# Reshaping a nanobody against a putative nitroreductase

Our target was a putative NAD(P)H nitroreductase from Bacteroidota: MNIDEIIKNRRATPPRFLLNEKVDKDKISRMLENANWAPTHKETEPWRFIVSQEEKKDELAQDVFSYLQEKSNSGEEVNMQKAVKFRDNLSRVPVAIAIIMQRDEAKRIPEWEEVAAVSMAVQNMWLTATEMEMGAFWASPPFLPLLHNILGLKPGQKLLGFFFVGNISVDFPSPGRGPVEEKVEWR

Our starting nanobody, numbered sequentially rather than by an antibody scheme, was: QVQLVETGGGLVQPGGSLKLSCAASGSIDRNTLMGWYRQAPGKQRELVATMLGETGPYSEDSVKGRFTISRDNAKNTVYLQMNSLKPEDTAVYYCNAEDLGFSYDEYWGQGTQVTVSS

Predicted complex (target, then binder):
């Protein structure tokens, strides 16, 4: 595939259509390498990733669910329907990559630029997955802030979601976009 | 916010047909996974058919060839055409919409009863 085809074919793949089968470590490494080439301001390079697969991913799914259940039982507002869905998706997908933003300690740039840089890194991973004929989904449930300690995140780090990725059982064609000329003004 | 209302259920003889409708109020788009699920008494809710935006359709093996999901964008409505109905298809049928965006939102209708009996 050429770059235009990769960009047009990239889409969110529902996690239920990601096959629960081992993904070659070389493919995961290639996605992470390409993520590392995202643009960065003042060399902050704010992207951090935790890769979970196999037994460690299954343990994470149970740990996250038990923690959210405990918080709900103690009176915190937790959407337990989404917690069940997240546990089930995390258990069924072959690879889950925590998407983490590291805030620059000196705050040399606005935070929105660091979120943008991480988002561009994730897009690079997504395009790479698409070129390798894999599907992916960026999950961002509302309880992410509660997961900081379970993931061992440090002060200044924020969890932006999970990148679920794997081989696909059903290939949904890209839904397309409206005309680009309606979003562009030439001057 | 999306609200889903199913209609078209009822009693039908084996071998008959029904067409279920799911009217959506609120915004659904090409990145919304639309699906039909069913729940028979004493069983877990199971996926029947799904489509993503205008693409698909996909039907589970137990209903493949008999049930077809489709969509009418002008009416903001999703359908389930059910042919060659069997007693085993008796269940409450639910419409589902899942936003594949970052919000992780999911919406369910209240369900419509389908009963297949002689």
């Amino acid at each position: 595939m050429n770059i235009d085809e990769i960009i047009k074919n990239r889409r969110a793949t529902p996690p239920r259509f990601l096959l629960n089968e081992k993904v070659d470590k070389d493919k995961i490494s290639r996605m992470l390498e390409n993520a590392n080439w995202a643009p960065t301001h003042k060399e902050t390079e704010p992207w951090r990733f935790i890769v979970s697969q196999e037994e460690k991913k299954d343990e994470l799914a149970q740990d996250v669910f038990s923690y959210l259940q405990e918080k709900s039982n103690s009176g915190e507002e937790v959407n337990m329907q989404k917690a069940v869905k997240f546990r089930d998706n995390l258990s069924r997908v072959p690879v889950a990559i925590a998407i983490i933003m590291q805030r620059d300690e000196a705050k040399r740039i606005p935070e929105w630029e660091e979120v943008a840089a991480v988002s561009m890194a994730v897009q690079n991973m997504w395009l790479t997955a698409t070129e390798m004929e894999m599907g992916a989904f960026w999950a961002s449930p509302p309880f992410l802030p509660l997961l900081h300690n379970i993931l061992g995140l440090k002060p200044g780090q924020k969890l932006l979601g999970f990148f679920f990725v794997g081989n696909i059982s059903v290939d949904f064609p890209s839904p397309g976009r409206g005309p680009v000329e309606e979003k562009v003004e030439w001057r | 916010q999306v609200q889903l209302v199913e209609t078209g259920g009822g009693l039908v003889q084996p071998g008959g047909s029904l067409k279920l409708s799911c009217a959506a109020s609120g915004s659904i788009d090409r990145n919304t996974l639309m699906g039909w699920y069913r729940q028979a008494p004493g069983k877990q809710r199971e996926l029947v058919a799904t489509m993503l935006g205008e693409t698909g359709p996909y039907s589970e093996d137990s209903v493949k060839g008999r049930f077809t999901i489709s969509r009418d964008n002008a009416k903001n409505t999703v359908y389930l055409q059910m042919n060659s109905l069997k007693p085993e298809d008796t269940a409450v049928y639910y419409c589902n919409a899942e936003d594949l965006g970052f919000s992780y939102d999911e919406y369910w209708g209240q369900g419509t009863q389908v009963t297949v009996s002689s």

Every structure and binding outcome here was computed, not measured.

## 1. Positions 33, 58, 101 and 104

We began with four binder mutations: L to Y at position 33, Y to M at 58, G to S at 101, and Y to R at 104. L33 had touched the target's P14, Y58 its V170, and G101, faintly, its F137. In CDR3, Y104 had nestled among target K85, F86, F137, A139 and P141 and hydrogen-bonded to N89.

Consider this candidate, which was predicted to bind far worse, leaving the starting nanobody as our working design. It could not be placed reliably, though a charged arginine plausibly suited that largely hydrophobic pocket poorly.

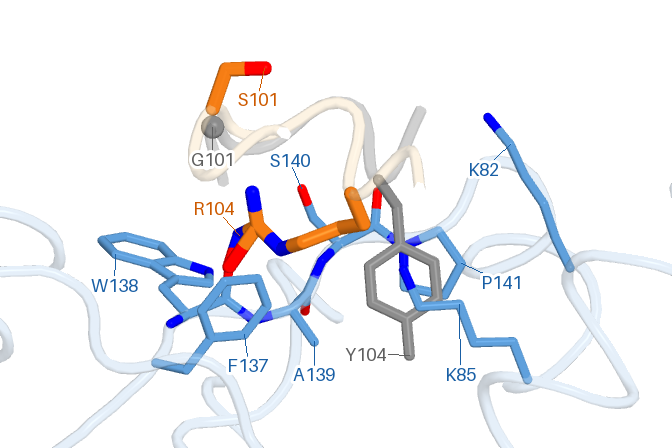
Y to R at 104 and G to S at 101 near target K85, F137 and A139, with old side chains gray, new ones orange and target residues blue. Only one of the repeated predictions is pictured each time, with dashes for its possible hydrogen bonds; the discussion ignores those that don't recur across predictions.

## 2. Positions 33 and 58

Next came L to P at position 33 in CDR1 and Y to F at 58 in CDR2, at the contacts with target P14 and V170.

Put simply, the pair made predicted binding much weaker, and was dropped. No dependable pose emerged. Proline may have strained the backbone, but the lost tyrosine hydroxyl could also have mattered.

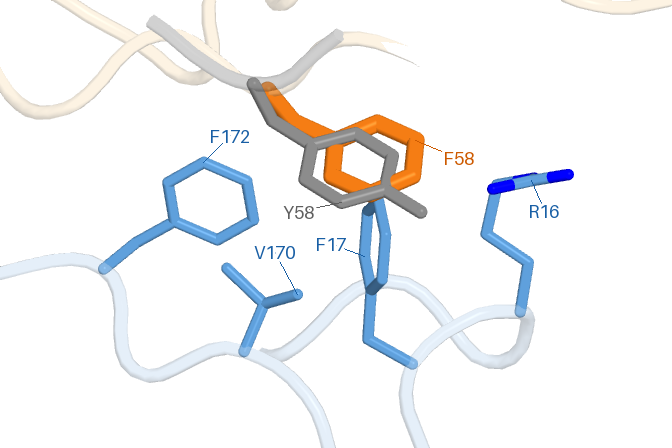
Y to F at 58 near target F17, V170 and F172, with the candidate overlaid on the earlier pose.

## 3. Positions 31, 33, 102 and 105

This candidate combined N to G at position 31, L to I at 33, F to V at 102, and D to L at 105. N31 had grazed the target's R11, L33 and F102 had met its P14 and W138, and D105 had formed a salt bridge with its K82.

In summary, it was a large predicted setback, and we moved on. Its placement was uncertain, although leucine clearly had no charge to offer K82.

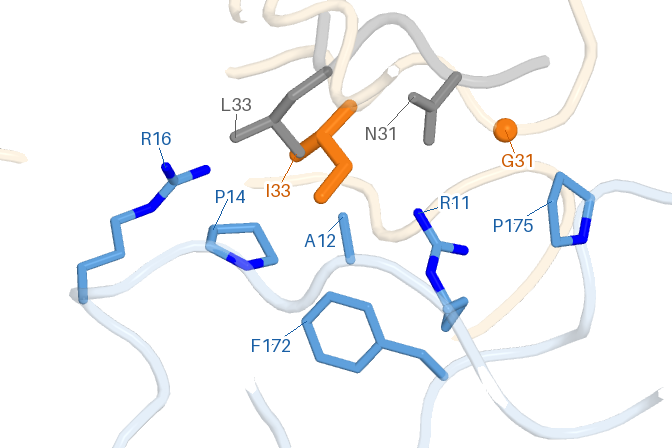
L to I at 33 and N to G at 31 near target R11, P14 and P175.

## 4. Positions 50, 98, 102 and 106

We then tried T to L at position 50, E to F at 98, F to M at 102, and E to D at 106. T50 had touched the target's F17 and F102 its W138. E98 had paired with target K85, while E106 only brushed Q81 and K85.

If I had to sum up the prediction in a word, it was better, and this became the working design. L50 reached target F17 and F172, and F98 lay against P14 and F137. M102 kept W138 and added a backbone-to-backbone hydrogen bond with S140. D106 formed a salt bridge with target R16 and hydrogen-bonded to K85's backbone, while the binder's N96 also engaged R16. Together, these gains probably outweighed the lost salt bridge at 98.

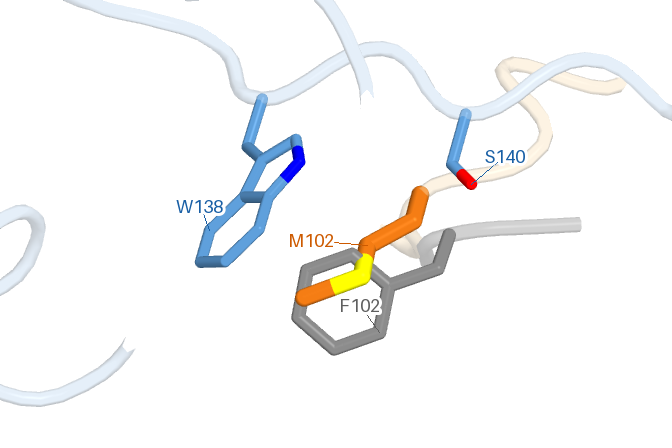
F to M at 102 beside target W138 and S140.

## 5. Positions 34, 50, 102 and 104

The mutations here were M to L at position 34, L to T at 50, M to P at 102, and Y to G at 104. M34 had made no consistent contact, L50 had touched target F17 and F172, M102 had held W138 and S140, and Y104 had occupied the pocket by F86.

The binder bearing them was predicted to stick worse than the working design, which stayed. P102 preserved the backbone bond to S140, but T50 and G104 hardly reached the target. Lost hydrophobic packing was the likely cost.

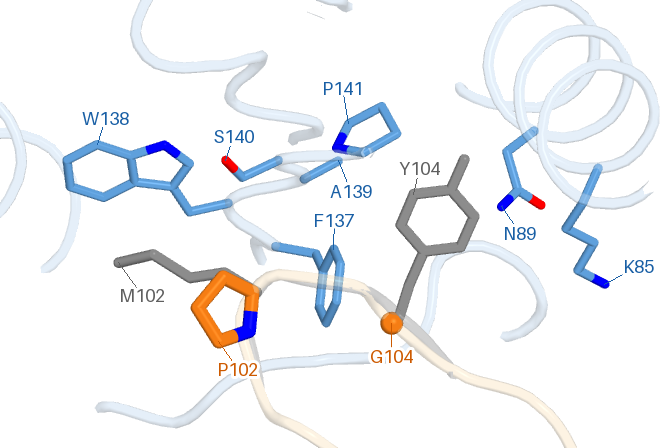
Y to G at 104 and M to P at 102 near target F137, W138 and S140.

## 6. Positions 50, 52, 98 and 104

Now we made L to P at position 50, L to F at 52, F to Y at 98, and Y to R at 104. The old residues had touched, respectively, the target's F17 and F172, its P175, its P14 and F137, and its F86 pocket.

With these mutations, the binder was expected to bind far less tightly, so none was kept. No convincing complex emerged. Arginine at 104 was again a suspect, as was proline within a strand.

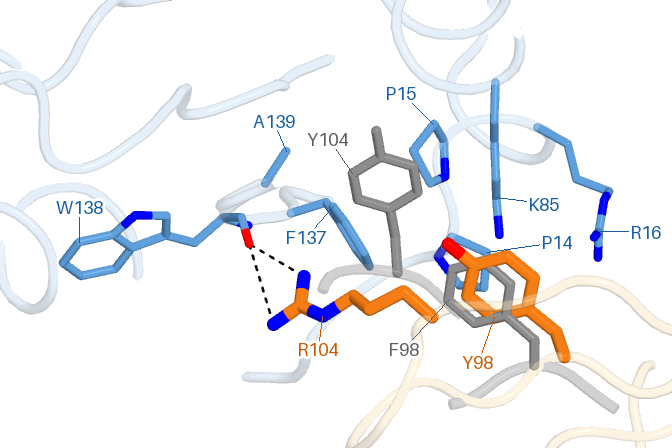
Y to R at 104 and F to Y at 98 near target P14, K85 and F137.

## 7. Positions 52 and 104

This candidate paired L to T at position 52 with Y to M at 104. L52 had rested against target P175, and Y104 had filled its pocket while hydrogen-bonding to the backbone of target K82.

Consider this pair, which improved predicted binding and gave us a new working design. T52 touched target F172 as well as P175, and the binder's R30 reached R177. M104 settled among target F86, N89, F137, A139 and F164. Flexible methionine may have fitted the pocket better than a rigid ring, though either mutation could have driven the gain.

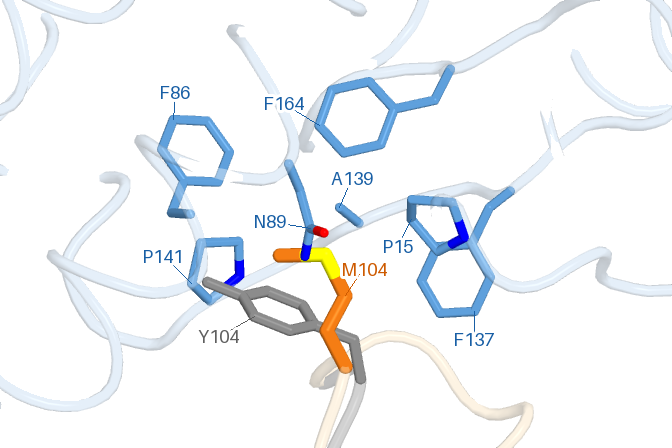
Y to M at 104 among target F86, F137, A139 and F164.

## 8. Positions 52 and 106

We next made two reversions, T to L at position 52 and D to E at 106. T52 had touched target F172 and P175, while D106 had held R16 and the backbone of K85.

Put simply, they loosened the predicted grip, and were discarded. L52 touched the same partners, and E106 kept the salt bridge but not the bond to K85. The binder's R30 also lost a hydrogen bond to the backbone of target R177. The longer side chains may have nudged the fit.

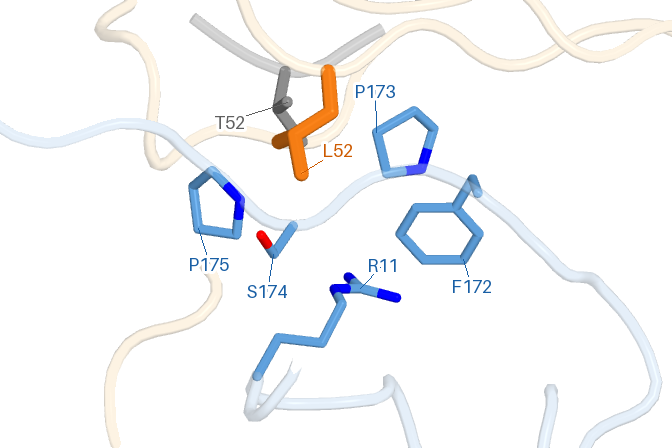
T to L at 52 beside target F172, S174 and P175.

## 9. Positions 50 and 106

Here D to E at position 106 came with L to T at 50. D106 had bonded to target R16 and K85, and L50 had leaned against F17.

The summary for this pair was a predicted setback, so the working design stood. E106 kept both interactions this time, but T50 left F17 and only skimmed F172. That suggested threonine was too small here, without clearing glutamate of blame.

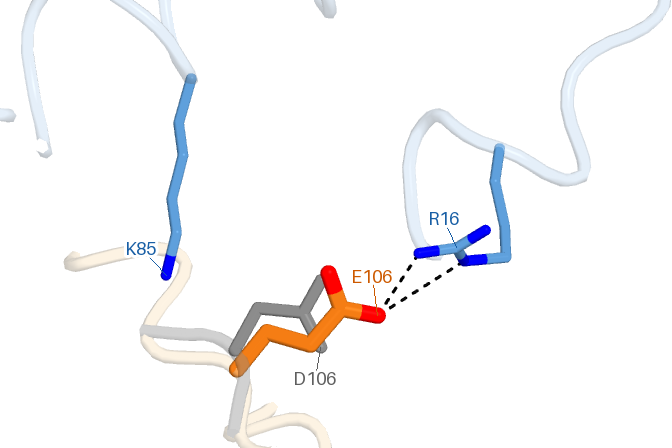
D to E at 106 with target R16 and K85.

## 10. Positions 54 and 57

Within CDR2 we tried E to G at position 54 and P to T at 57. E54 had only brushed target P175 and R177, and P57 had no regular partner.

In a word, the prediction was better, and both mutations entered the working design. G54 formed a backbone-to-backbone hydrogen bond with target P175, while T57 grazed P173. The binder's R30 gained target P175 and G176, although its T55 lost a bond to S174's backbone. Glycine's flexibility probably let the two loops meet closely.

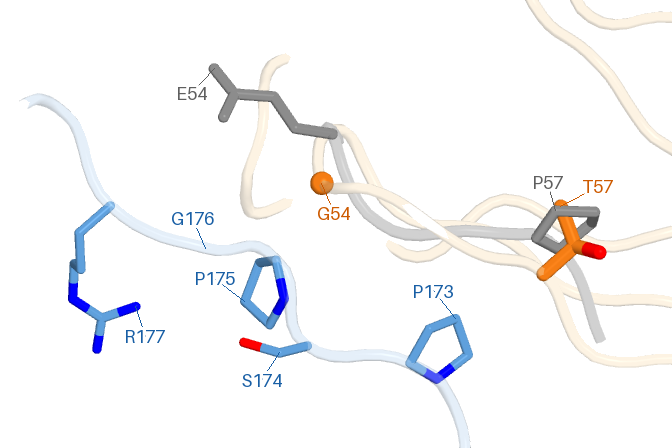
E to G at 54 and P to T at 57 along target P173 to R177.

## 11. Positions 96 and 105

In CDR3 we made N to I at position 96 and D to F at 105. N96 had hydrogen-bonded to target R16, and D105 had formed the salt bridge with K82.

The binder bearing these was predicted to stick far worse, and was set aside. F105 lay against target Q81, K82 and K85, but I96 scarcely reached R16, and the binder's Y37 lost its own bond to that arginine. Added packing apparently could not replace polar partners for these basic residues.

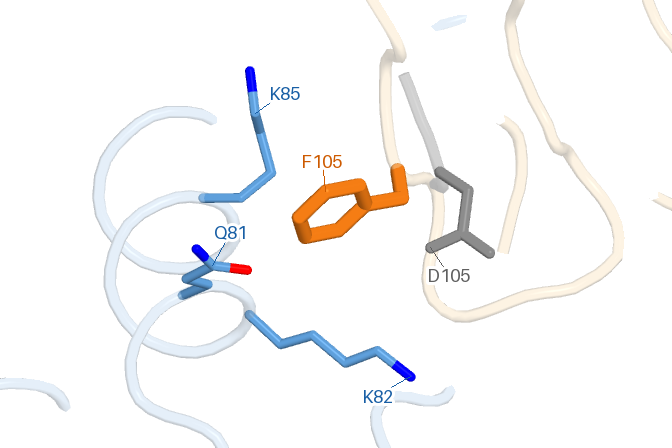
D to F at 105 beside target Q81, K82 and K85.

## 12. Positions 30, 50, 52 and 103

This candidate carried R to Y at position 30, L to W at 50, T to V at 52, and S to Y at 103. R30 had lain along target P175, G176 and R177, L50 had touched F17, and S103 had grazed K82. T52, beside target F172 and P175, by now also hydrogen-bonded to S174's backbone.

With this set, binding was expected to be much weaker, and we kept none of it. W50 touched target F17 and F172, and Y103 found S140 and P142. But Y30 made only glancing contact, V52 had no hydroxyl for S174, and the binder's G54 lost its bond to P175. Loosening that target loop likely outweighed the new contacts.

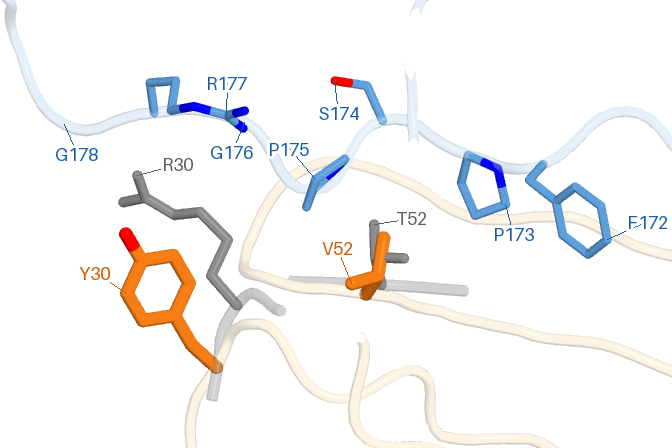
R to Y at 30 and T to V at 52 along target F172 to G178.

## 13. Positions 52, 53, 54 and 58

Four CDR2 mutations came together: T to Q at position 52, G to S at 53, G to K at 54, and Y to R at 58. T52 and G54 had bonded to the backbone of target S174 and P175, G53 had skimmed P175, and Y58 had touched V170.

Consider this group, which sharply worsened predicted binding and went no further. Q52 hydrogen-bonded to target R11 and R58 to D171's backbone, but both earlier backbone bonds vanished. The larger residues probably spoiled the close fit around P175.

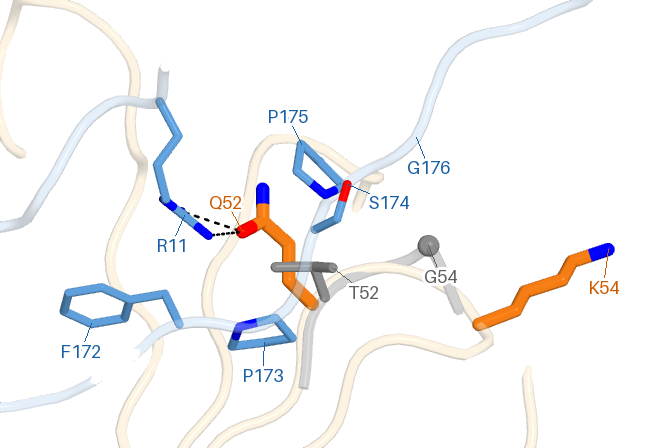
T to Q at 52 and G to K at 54 near target R11, S174 and P175.

## 14. Positions 50 and 100

Then came L to D at position 50 and L to Y at 100. L50 had touched target F17, and L100, in CDR3, had fitted against A12, P14 and F172.

Put simply, predicted binding fell steeply, and the working design remained. The model could not settle on a pose, but a charge against F17 and extra bulk at 100 were both plausible causes.

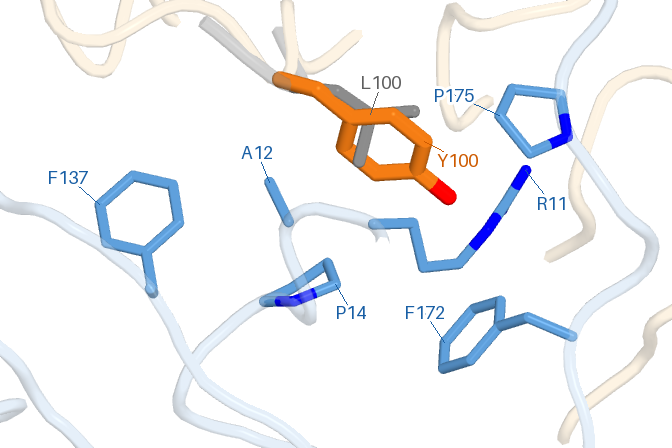
L to Y at 100 near target A12, P14 and F172.

## 15. Positions 54 and 100

This time L to Y at position 100 accompanied G to N at 54. L100 had touched target A12, P14 and F172, and G54 had bonded to P175.

In summary, this was a major predicted setback, also discarded. Y100 kept target A12 and P14 but lost F172, and N54 had no lasting contact. Like lysine, asparagine gave up the backbone bond, suggesting that this spot favored glycine.

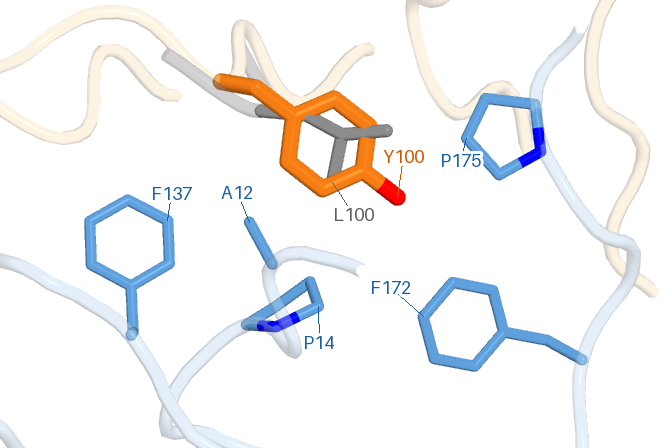
L to Y at 100 with target A12, P14, F172 and P175.

## 16. Positions 31, 50, 101 and 106

We combined N to I at position 31, L to E at 50, G to N at 101, and D to S at 106. N31 and G101 had only brushed target P175 and F137, whereas L50 had touched F17 and D106 had held R16 and K85.

My one-word summary of the prediction was worse, by a wide margin, and nothing was carried forward. There was no trustworthy pose, but putting an acid by F17 while removing one from R16 seemed unfavorable on both sides.

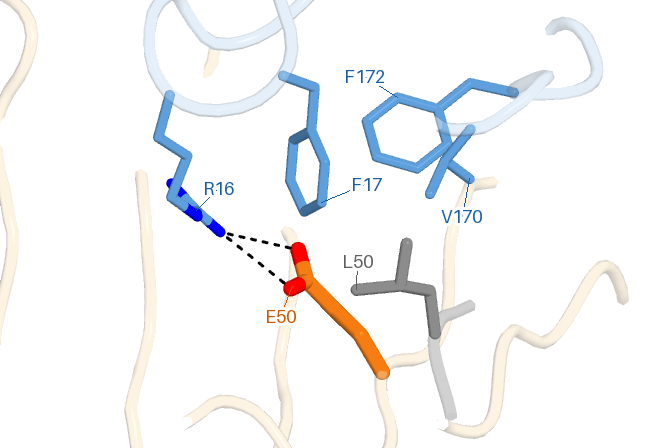
L to E at 50 near target R16, F17 and F172.

## 17. Positions 57 and 100

This candidate had T to Y at position 57 and L to V at 100. T57 had grazed target P173, and L100 had spanned A12, P14 and F172.

The binder bearing this pair was predicted to stick far worse than the working design, which we retained. Y57 reached target V170 and D171, but V100 kept only A12, and the binder's R30 and T52 lost contacts with the P175 loop. Valine was probably too short, although the tyrosine may also have shifted CDR2.

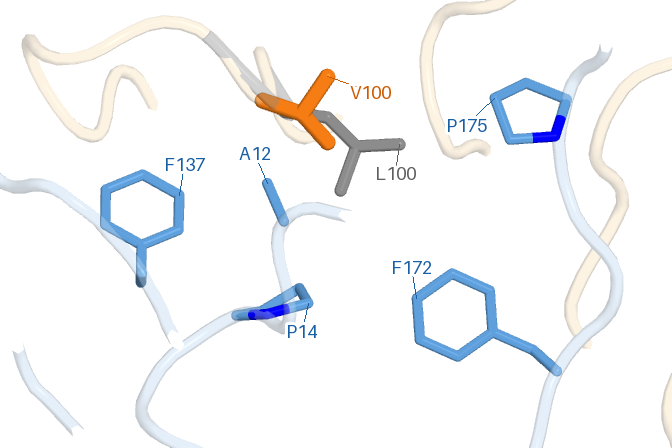
L to V at 100 near target A12, P14 and F172.

## What the predictions favored

The best design overall was candidate 10, which also inherited the mutations of candidates 4 and 7. It had a confidently modelled interface and was predicted to bind far better than the starting nanobody.

Its sequence was: QVQLVETGGGLVQPGGSLKLSCAASGSIDRNTLMGWYRQAPGKQRELVALMTGGTGTYSEDSVKGRFTISRDNAKNTVYLQMNSLKPEDTAVYYCNAFDLGMSMDDYWGQGTQVTVSS

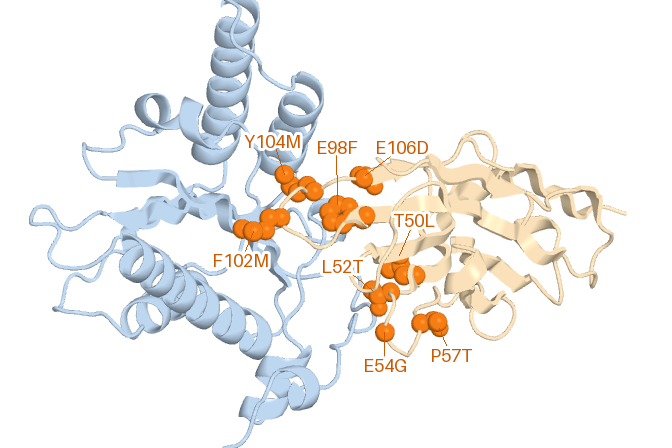
The whole final complex, with the target pale blue, the binder pale orange, and side chains that differ from the start as orange spheres.

Because mutations always came in groups, each single-position preference remained an inference. The predictions favored a hydrophobic center: binder L33, F98 and L100 around target P14, L50 against F17, M102 against W138, and M104 in the pocket of F86, F137 and F164. Binder L47 and Y58 covered target V170.

The target's basic residues appeared to want polar partners, with binder D105 facing K82, and D106, N96 and Y37 surrounding R16. Its loop around P175 favored a close approach, with a small hydroxyl-bearing residue at binder position 52, glycine at 54, and R30 alongside.

The predictions argued against charges at binder positions 50 and 104, shrinking 50 to threonine or 104 to glycine, replacing leucine at 100 with tyrosine or valine, crowding 52 and 54, and trading the polar partners of R16 and K82 for hydrophobic ones.